Designing a minibinder against L-rhamnose mutarotase

The target was L-rhamnose mutarotase from Eubacteriales, an enzyme that interconverts the alpha and beta forms of rhamnose.

Target sequence: MEKRVWTGKILPGKLEEYIRTHQQIWPEMTEALNTQGIHNYTIWNNNDTVIGYYECESLQYADKVKQESEICKRWAELMGGIMVLDAEPETNEIKSYQQIFGHK

Starting binder, 80 residues: GLSFSSARVEALLRALEENGGAEVAKALRELIEAAKKGKLSKEELKKEFKKEFKKLRKTTKSPEVFFLFRRVMNQLFYFQ

Here is the predicted structure of the unmutated complex.
Amino acid sequence: MEKRVWTGKILPGKLEEYIRTHQQIWPEMTEALNTQGIHNYTIWNNNDTVIGYYECESLQYADKVKQESEICKRWAELMGGIMVLDAEPETNEIKSYQQIFGHK
Amino acid sequence: GLSFSSARVEALLRALEENGGAEVAKALRELIEAAKKGKLSKEELKKEFKKEFKKLRKTTKSPEVFFLFRRVMNQLFYFQ
Repeated sequence: MEKRVWTGKILPGKLEEYIRTHQQIWPEMTEALNTQGIHNYTIWNNNDTVIGYYECESLQYADKVKQESEICKRWAELMGGIMVLDAEPETNEIKSYQQIFGHK
Repeated sequence: GLSFSSARVEALLRALEENGGAEVAKALRELIEAAKKGKLSKEELKKEFKKEFKKLRKTTKSPEVFFLFRRVMNQLFYFQ
């Protein structure tokens, strides 16, 4: 089992849209998440900050399916007007996070 | 496809031009066109964008230009 944490920022004035699109998620997007093998996906918000967490059997496989998915491309187009992923300021690499603790 | 990403990417590139990033916007457009023609893989395109970011940091301190660049990269390469 592999895990991913990501963080991002909601664009000004877009928080209600961000919440609504996730609470009323497209059925096709739910199927796309299932095809990626993603489960236990949660997204958390405070102010303009968002934090996502999910589990899957393989991050490499999930990412490959996502890149090939027309539904995920449509979702990315929608999200591009609502939020931006956090990046390292010097390199513009998307921030990645290491797990440092777990408790079953 | 790329046509859906190209619409928002195009809007972001115009915003770059209007906010002091005209040279980097031109460079990014050329790289995207090369990728559309099959001359660059998606991974090669990402590497070229990273090179352009390094150049950009040497020529400007504008937070708006950096933010718009990040939004282009997000749209093309990253989404969760």

The site ran from a target helix bearing Ala76, Glu77 and Gly80, through a strand at Val84 and Leu85, into a largely polar loop spanning Asp86 to Ile94. The binder met it with helices 1, 3 and 4 and its C-terminal tail. No affinities were measured; all structures and outcomes here are predictions. Each mutant carried swaps in the incumbent, the best binder up to that point.

1. The pair p.Arg70Phe and p.Arg71Lys made predicted binding much weaker. On binder helix 4, Arg70 had rested against target Val84, Ala87 and Asn92, while Arg71 had hydrogen-bonded to the target's Gly80 backbone. Losing both guanidinium groups may have mattered, but the mutant could not be placed reliably.

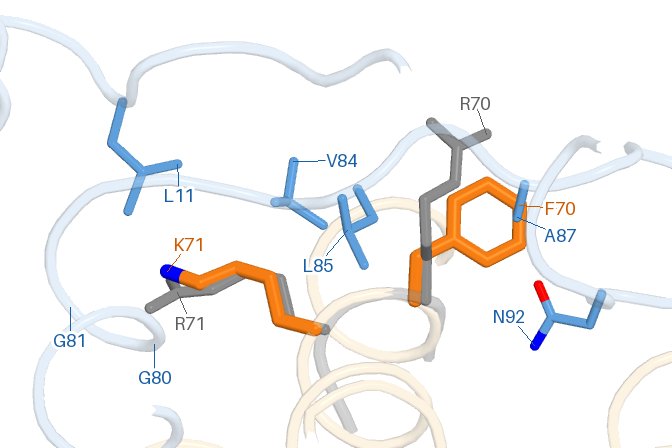
The swaps p.Arg70Phe and p.Arg71Lys near target Gly80, Val84 and Asn92, with old side chains gray, new ones orange and target residues blue. In every panel, a dashed line is a polar contact in that particular model; the discussion ignores those that don't recur across predictions.

2. With p.Ala7Val, p.Arg8Val and p.Phe69Trp, predicted binding was far weaker. Binder Ala7 and Phe69 had only grazed the target, but Arg8 in helix 1 had bonded to the target's Glu77 backbone and covered Gly80 and Gly81. Valine lacks that reach and polarity, though no dependable model emerged to test this explanation.

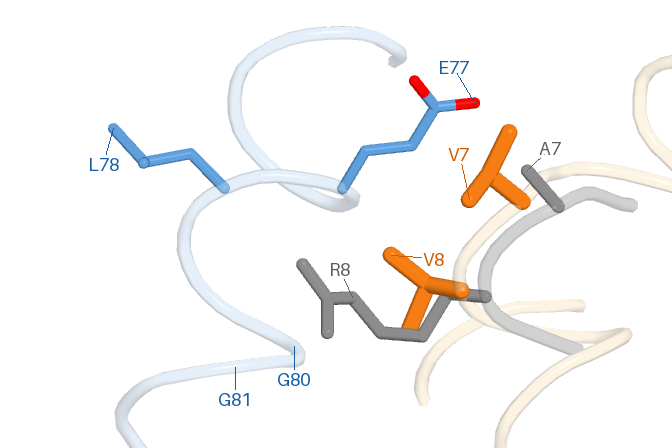
Binder p.Arg8Val and p.Ala7Val beside target Glu77, Gly80 and Gly81.

3. Combining p.Leu2Asn and p.Phe53Leu gave much stronger predicted binding and a new incumbent. In binder helix 3, Leu53 kept the packing against target Thr91 and Asn92 but left Glu90; binder Asn2 merely brushed target Lys73. Binder Ala7, Arg70 and Tyr78 gained hydrogen bonds. Perhaps the smaller leucine let the interface settle, although neither swap was tested alone.

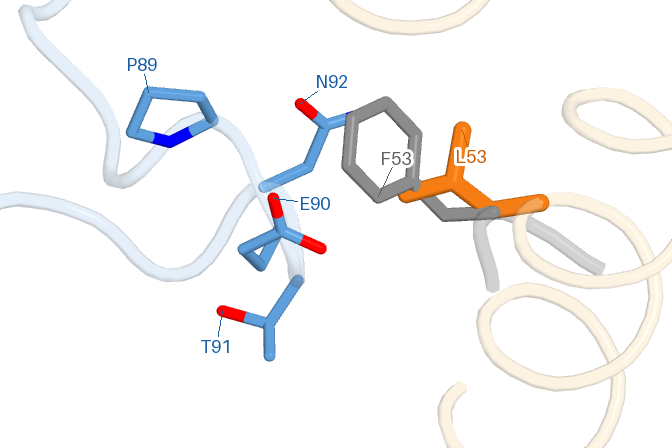
Binder p.Phe53Leu with target Pro89 through Asn92.

4. Predicted binding became stronger with p.Gly1Ser, p.Phe69His and p.Gln80Ile, all carried forward. In binder helix 4, His69 hydrogen-bonded to target Asn92, which phenylalanine had only skimmed, a plausible gain for a polar ring facing an amide. Binder residue 1 lost its backbone bond to target Lys73, and binder residue 80 remained in light contact. Credit could not be divided among them.

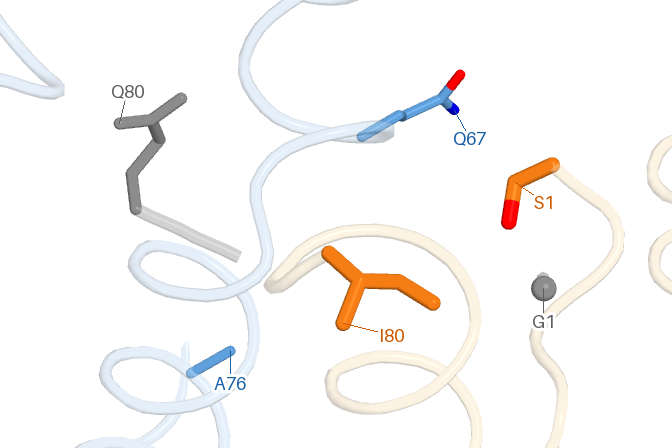
Binder p.Gln80Ile and p.Gly1Ser near target Gln67 and Ala76, with the old binder superposed on the new pose.

5. The swaps p.Lys50Tyr, p.Phe66Tyr and p.Arg71Gln left predicted binding much weaker. Binder Lys50 had formed a salt bridge with target Glu93, which tyrosine cannot replace, and binder Arg71 had held the target's Gly80 backbone. Binder Phe66 had been peripheral. Without a trustworthy pose, lost positive charge was only a possible cause.

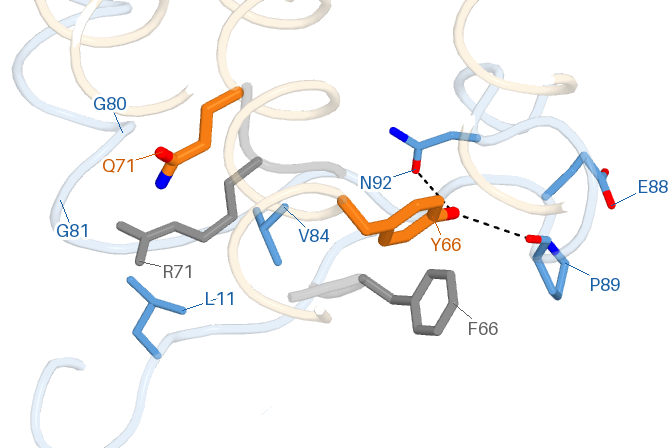
Binder p.Arg71Gln and p.Phe66Tyr amid target Gly80, Val84 and Asn92.

6. Much weaker predicted binding followed p.Lys42Val, p.Leu53Arg and p.His69Phe. Binder Val42 packed against target Gln67, and binder Arg53 traded target Thr91 for a bond to the Pro89 backbone. These gains apparently did not cover the losses: binder residue 69 no longer bonded to target Asn92, and binder Arg70 released target Leu85 and Asp86.

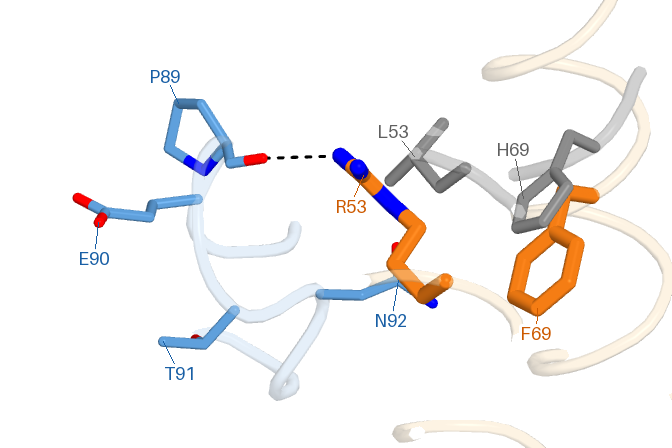
Binder p.Leu53Arg and p.His69Phe along target Pro89 through Asn92.

7. For p.Leu53Ile, p.Arg57Ala and p.Asn74Asp, predicted binding was far weaker. Binder Ile53 and Asp74 kept their predecessors' contacts, but Ala57 in helix 3 lost the salt bridge to target Glu90 and the backbone bonds to Pro89 and Glu90. That was the most visible loss, though the new charge at binder position 74 could also have contributed.

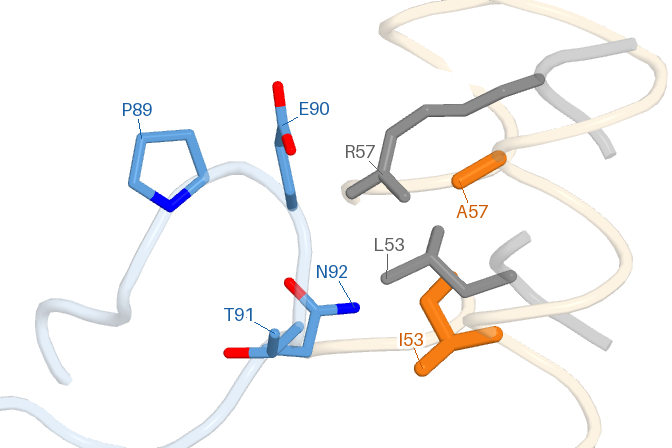
Binder p.Leu53Ile and p.Arg57Ala opposite target Pro89, Glu90 and Thr91.

8. The mutant with p.Ala7Gly, p.Arg8His and p.Arg70Gln showed weaker predicted binding. Binder Gly7 and His8 still engaged target Glu77. Binder Gln70 preserved arginine's packing and backbone bond but, being neutral, lost the salt bridge to target Asp86. Binder Phe79 also shifted off target Met83 and Leu85, so the cause was ambiguous.

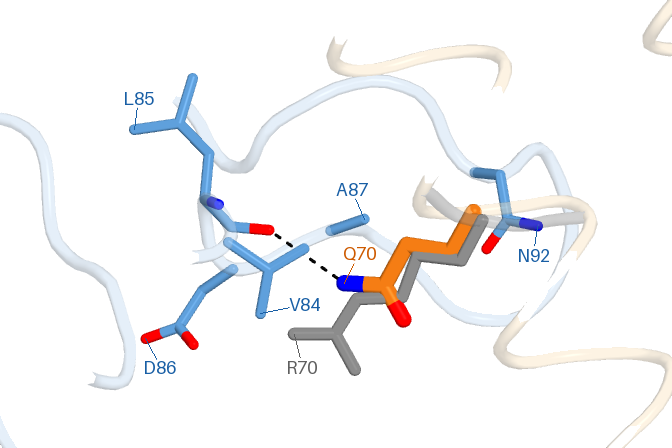
Binder p.Arg70Gln with target Val84, Leu85 and Asp86.

9. Predicted binding was weaker after p.Ser6Gln, p.Asn74Ile and p.Phe79Tyr. Binder Gln6 lost serine's hydrogen bond to target Glu77. Binder Ile74 still lay against target Leu85 but had no side-chain amide to bond with its backbone. In the binder's tail, Tyr79 left a largely nonpolar patch for target Lys66. Any of these might have been costly.

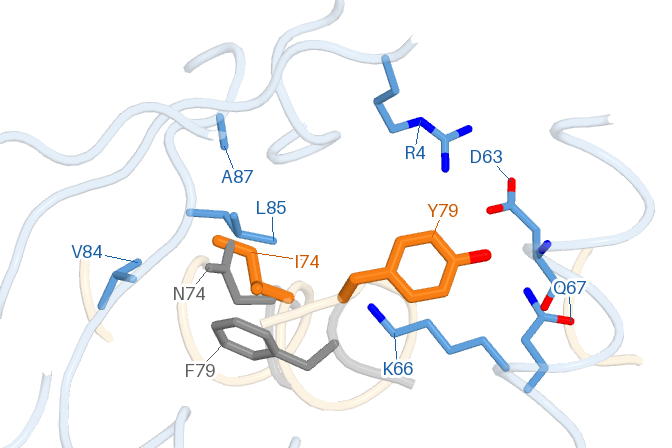
Binder p.Phe79Tyr and p.Asn74Ile near target Lys66 and Leu85.

10. Together, p.His69Gln, p.Met73Gln and p.Phe79Tyr yielded weaker predicted binding. Binder Gln69 lost the bond to target Asn92, although Gln73, replacing a packing methionine, bonded to the target's Thr91 and Asn92 backbone. Binder Tyr79 moved from target Met83 and Leu85 toward Lys66 and Cys72. The added polar groups may not have repaid the cost of shedding water.

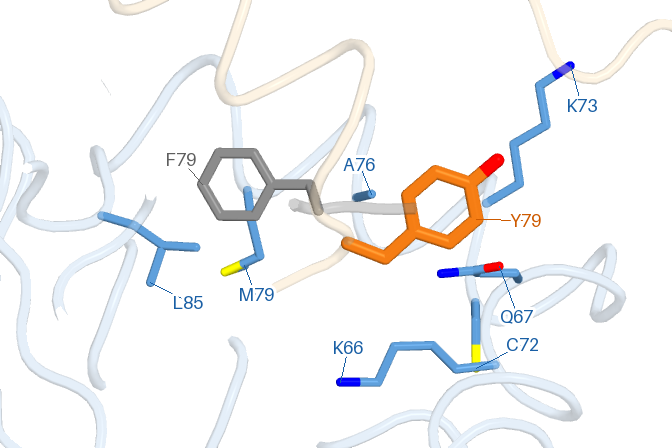
Binder p.Phe79Tyr among target Lys66, Cys72 and Ala76.

11. With p.Phe66Tyr and p.Arg70His, predicted binding came out much weaker. Binder residue 66 stayed at the fringe of target Asn92. Binder His70 retained arginine's contacts except the salt bridge to target Asp86. So modest a change in contacts did not readily explain the size of the drop.

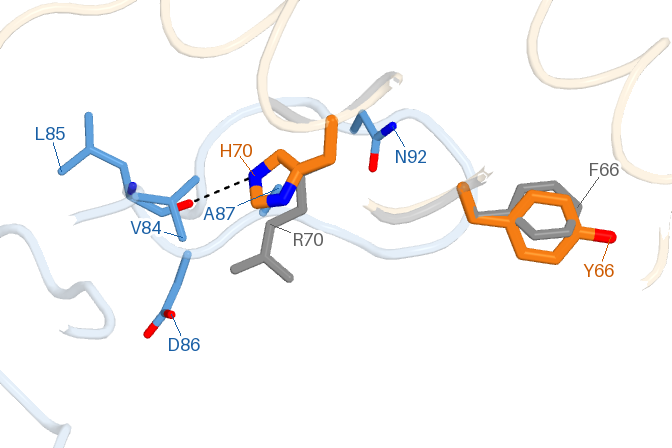
Binder p.Arg70His and p.Phe66Tyr beside target Asp86, Ala87 and Asn92.

12. The set p.Arg8Asn, p.Leu53Asn and p.Arg70Val produced far weaker predicted binding. Both binder asparagines made hydrogen bonds but gave up packing, Asn8 against target Gly80 and Gly81, and Asn53 against target Thr91. Binder Val70 reached only target Asn92, abandoning the strand. The lost coverage probably outweighed the new bonds.

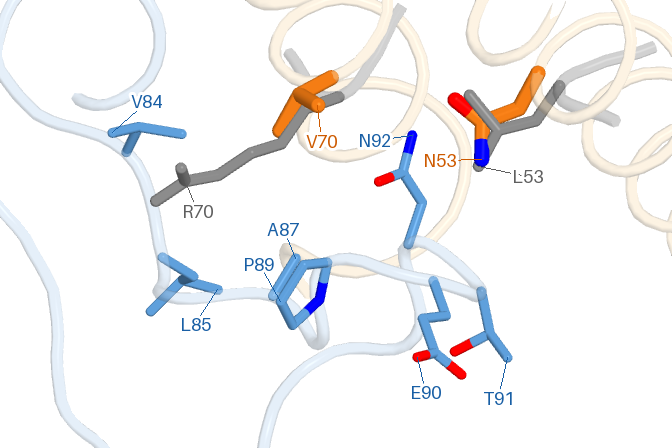
Binder p.Arg70Val and p.Leu53Asn with target Val84, Thr91 and Asn92.

13. Predicted binding was much weaker for p.Arg71Met, p.Met73Phe and p.Ile80Pro. Binder Met71 touched target Leu11 but could not donate arginine's hydrogen bond to target Gly80. Binder Phe73 still met target Asn92, and binder Pro80 made only glancing contacts. Binder Arg57 and Asn74 also lost bonds to the target backbone, suggesting a wider disturbance.

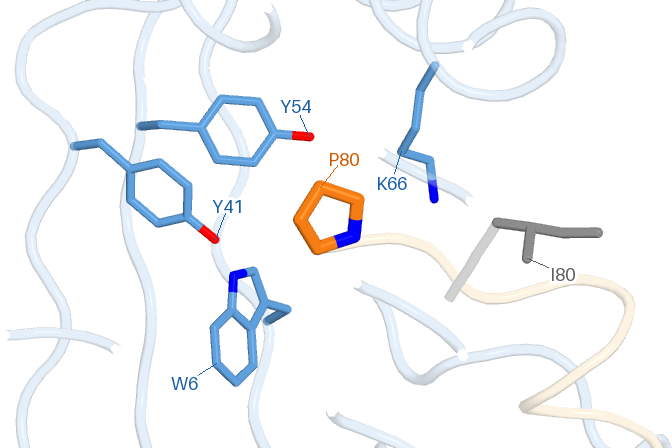
Binder p.Ile80Pro near target Trp6, Tyr41 and Lys66, with the old binder overlaid on the new pose.

14. The swaps p.Ser3Glu, p.Ala7Lys and p.Lys50Ser left predicted binding about the same, and the incumbent stayed. Binder Glu3 had no lasting contact, and binder Lys7 kept its main-chain bond to target Glu77. Binder Ser50 exchanged the salt bridge with target Glu93 for a bond to the Thr91 backbone, implying that this bridge was replaceable.

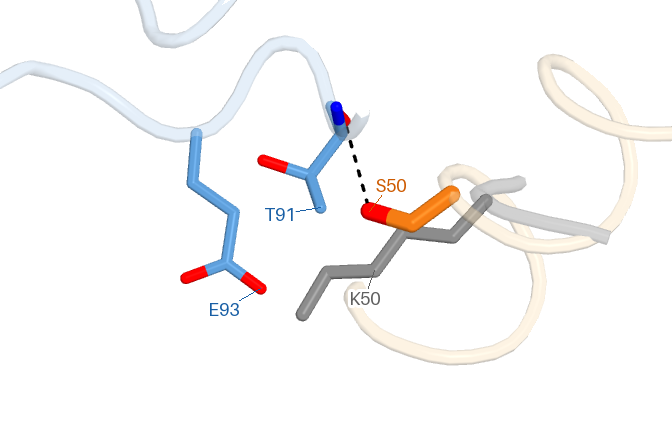
Binder p.Lys50Ser facing target Thr91 and Glu93.

15. Predicted binding was essentially unchanged by p.Ala7Pro and p.Val24Ile, so this mutant was set aside. Binder Pro7, lacking an amide hydrogen, lost alanine's backbone bond to target Glu77, seemingly at little cost. Position 24, in binder helix 2, made no persistent target contact with either side chain.

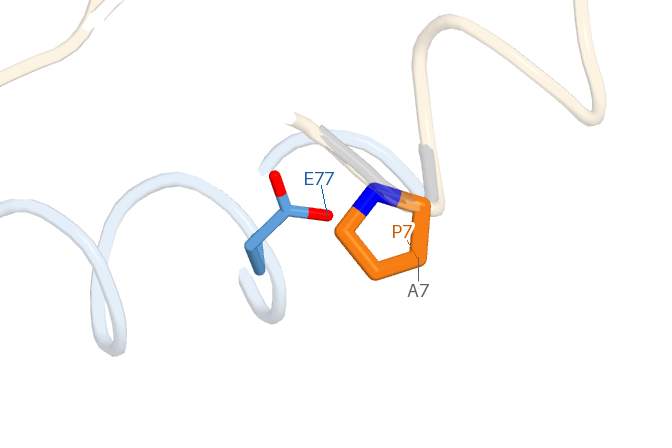
Binder p.Ala7Pro next to target Glu77.

16. The combination p.Ala7Pro, p.Ala11Glu and p.Phe67Leu made predicted binding stronger and became the incumbent. Binder Leu67 kept target Val84 but vacated Leu11, and binder Arg71 now packed against both. Binder Pro7 again only brushed the target, and Glu11 stayed clear. Room made for Arg71 was a plausible but unisolated cause. Notably, binder Arg70 lost its links to target Leu85 and Asp86, so neither appeared essential.

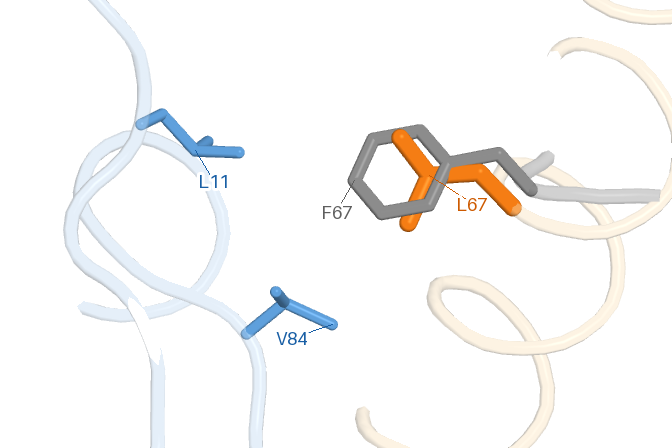
Binder p.Phe67Leu with target Leu11 and Val84.

17. With p.Arg71Met, p.Asn74Gln and p.Phe79His, predicted binding was far weaker. Binder Met71 preserved the packing against target Leu11 and Val84 but lost the Gly80 bond. Binder Gln74 still bonded to target Leu85, and binder His79 left target Cys72 while gaining polar neighbours. This hinted that packing alone was insufficient at position 71, although the other swaps could have shared the blame.

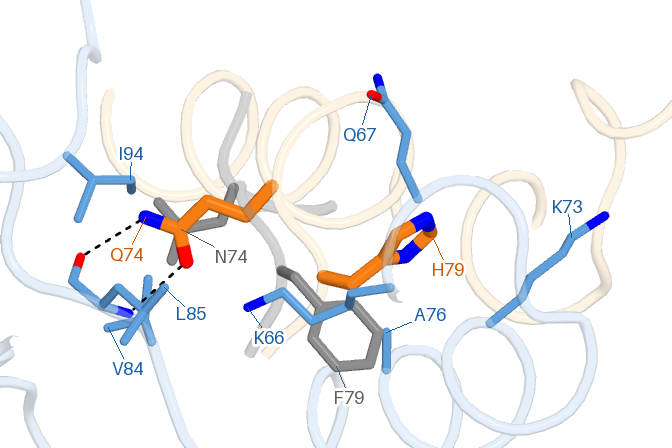
Binder p.Phe79His and p.Asn74Gln near target Lys66, Ala76 and Leu85.

The best design was mutant 16, which combined the swaps of mutants 3, 4 and 16 and had much stronger predicted binding than the start.

Final binder: SNSFSSPRVEELLRALEENGGAEVAKALRELIEAAKKGKLSKEELKKEFKKELKKLRKTTKSPEVFLLHRRVMNQLFYFI

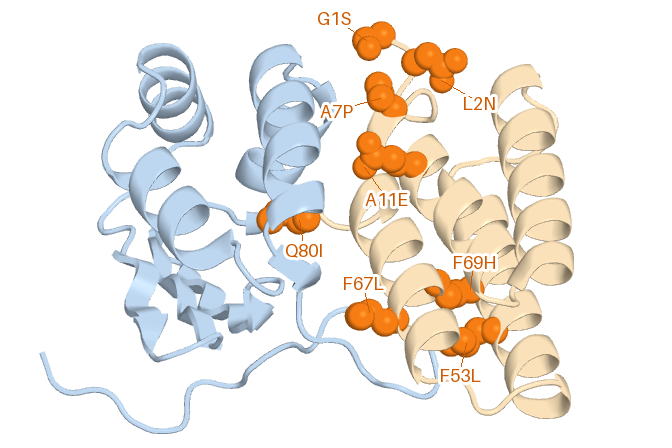
The final complex, with the target pale blue, the binder pale orange and side chains that differ from the start as orange spheres.

The predictions favored a binder that hydrogen-bonded to exposed target backbone and packed around those bonds. Binder Arg8, Arg57 and Arg71 reached target Glu77, Pro89 and Gly80 respectively, while the amides of binder Asn74 and Gln75 served target Leu85 and Ala76. Binder Arg70 lay across target Val84, Ala87 and Asn92. The preferred binder also had leucine rather than phenylalanine at 53 and 67, a hydrogen-bonding histidine at 69, methionine at 73, and a tail that packed through Tyr78, Phe79 and Ile80.

Binder position 7 tolerated lysine or proline, and position 50 tolerated serine. The predictions disfavored replacing the four interface arginines or Asn74, and putting more polar side chains at 53 or 79, even when fresh hydrogen bonds appeared. Because swaps always came in groups, each single-position preference remained an inference.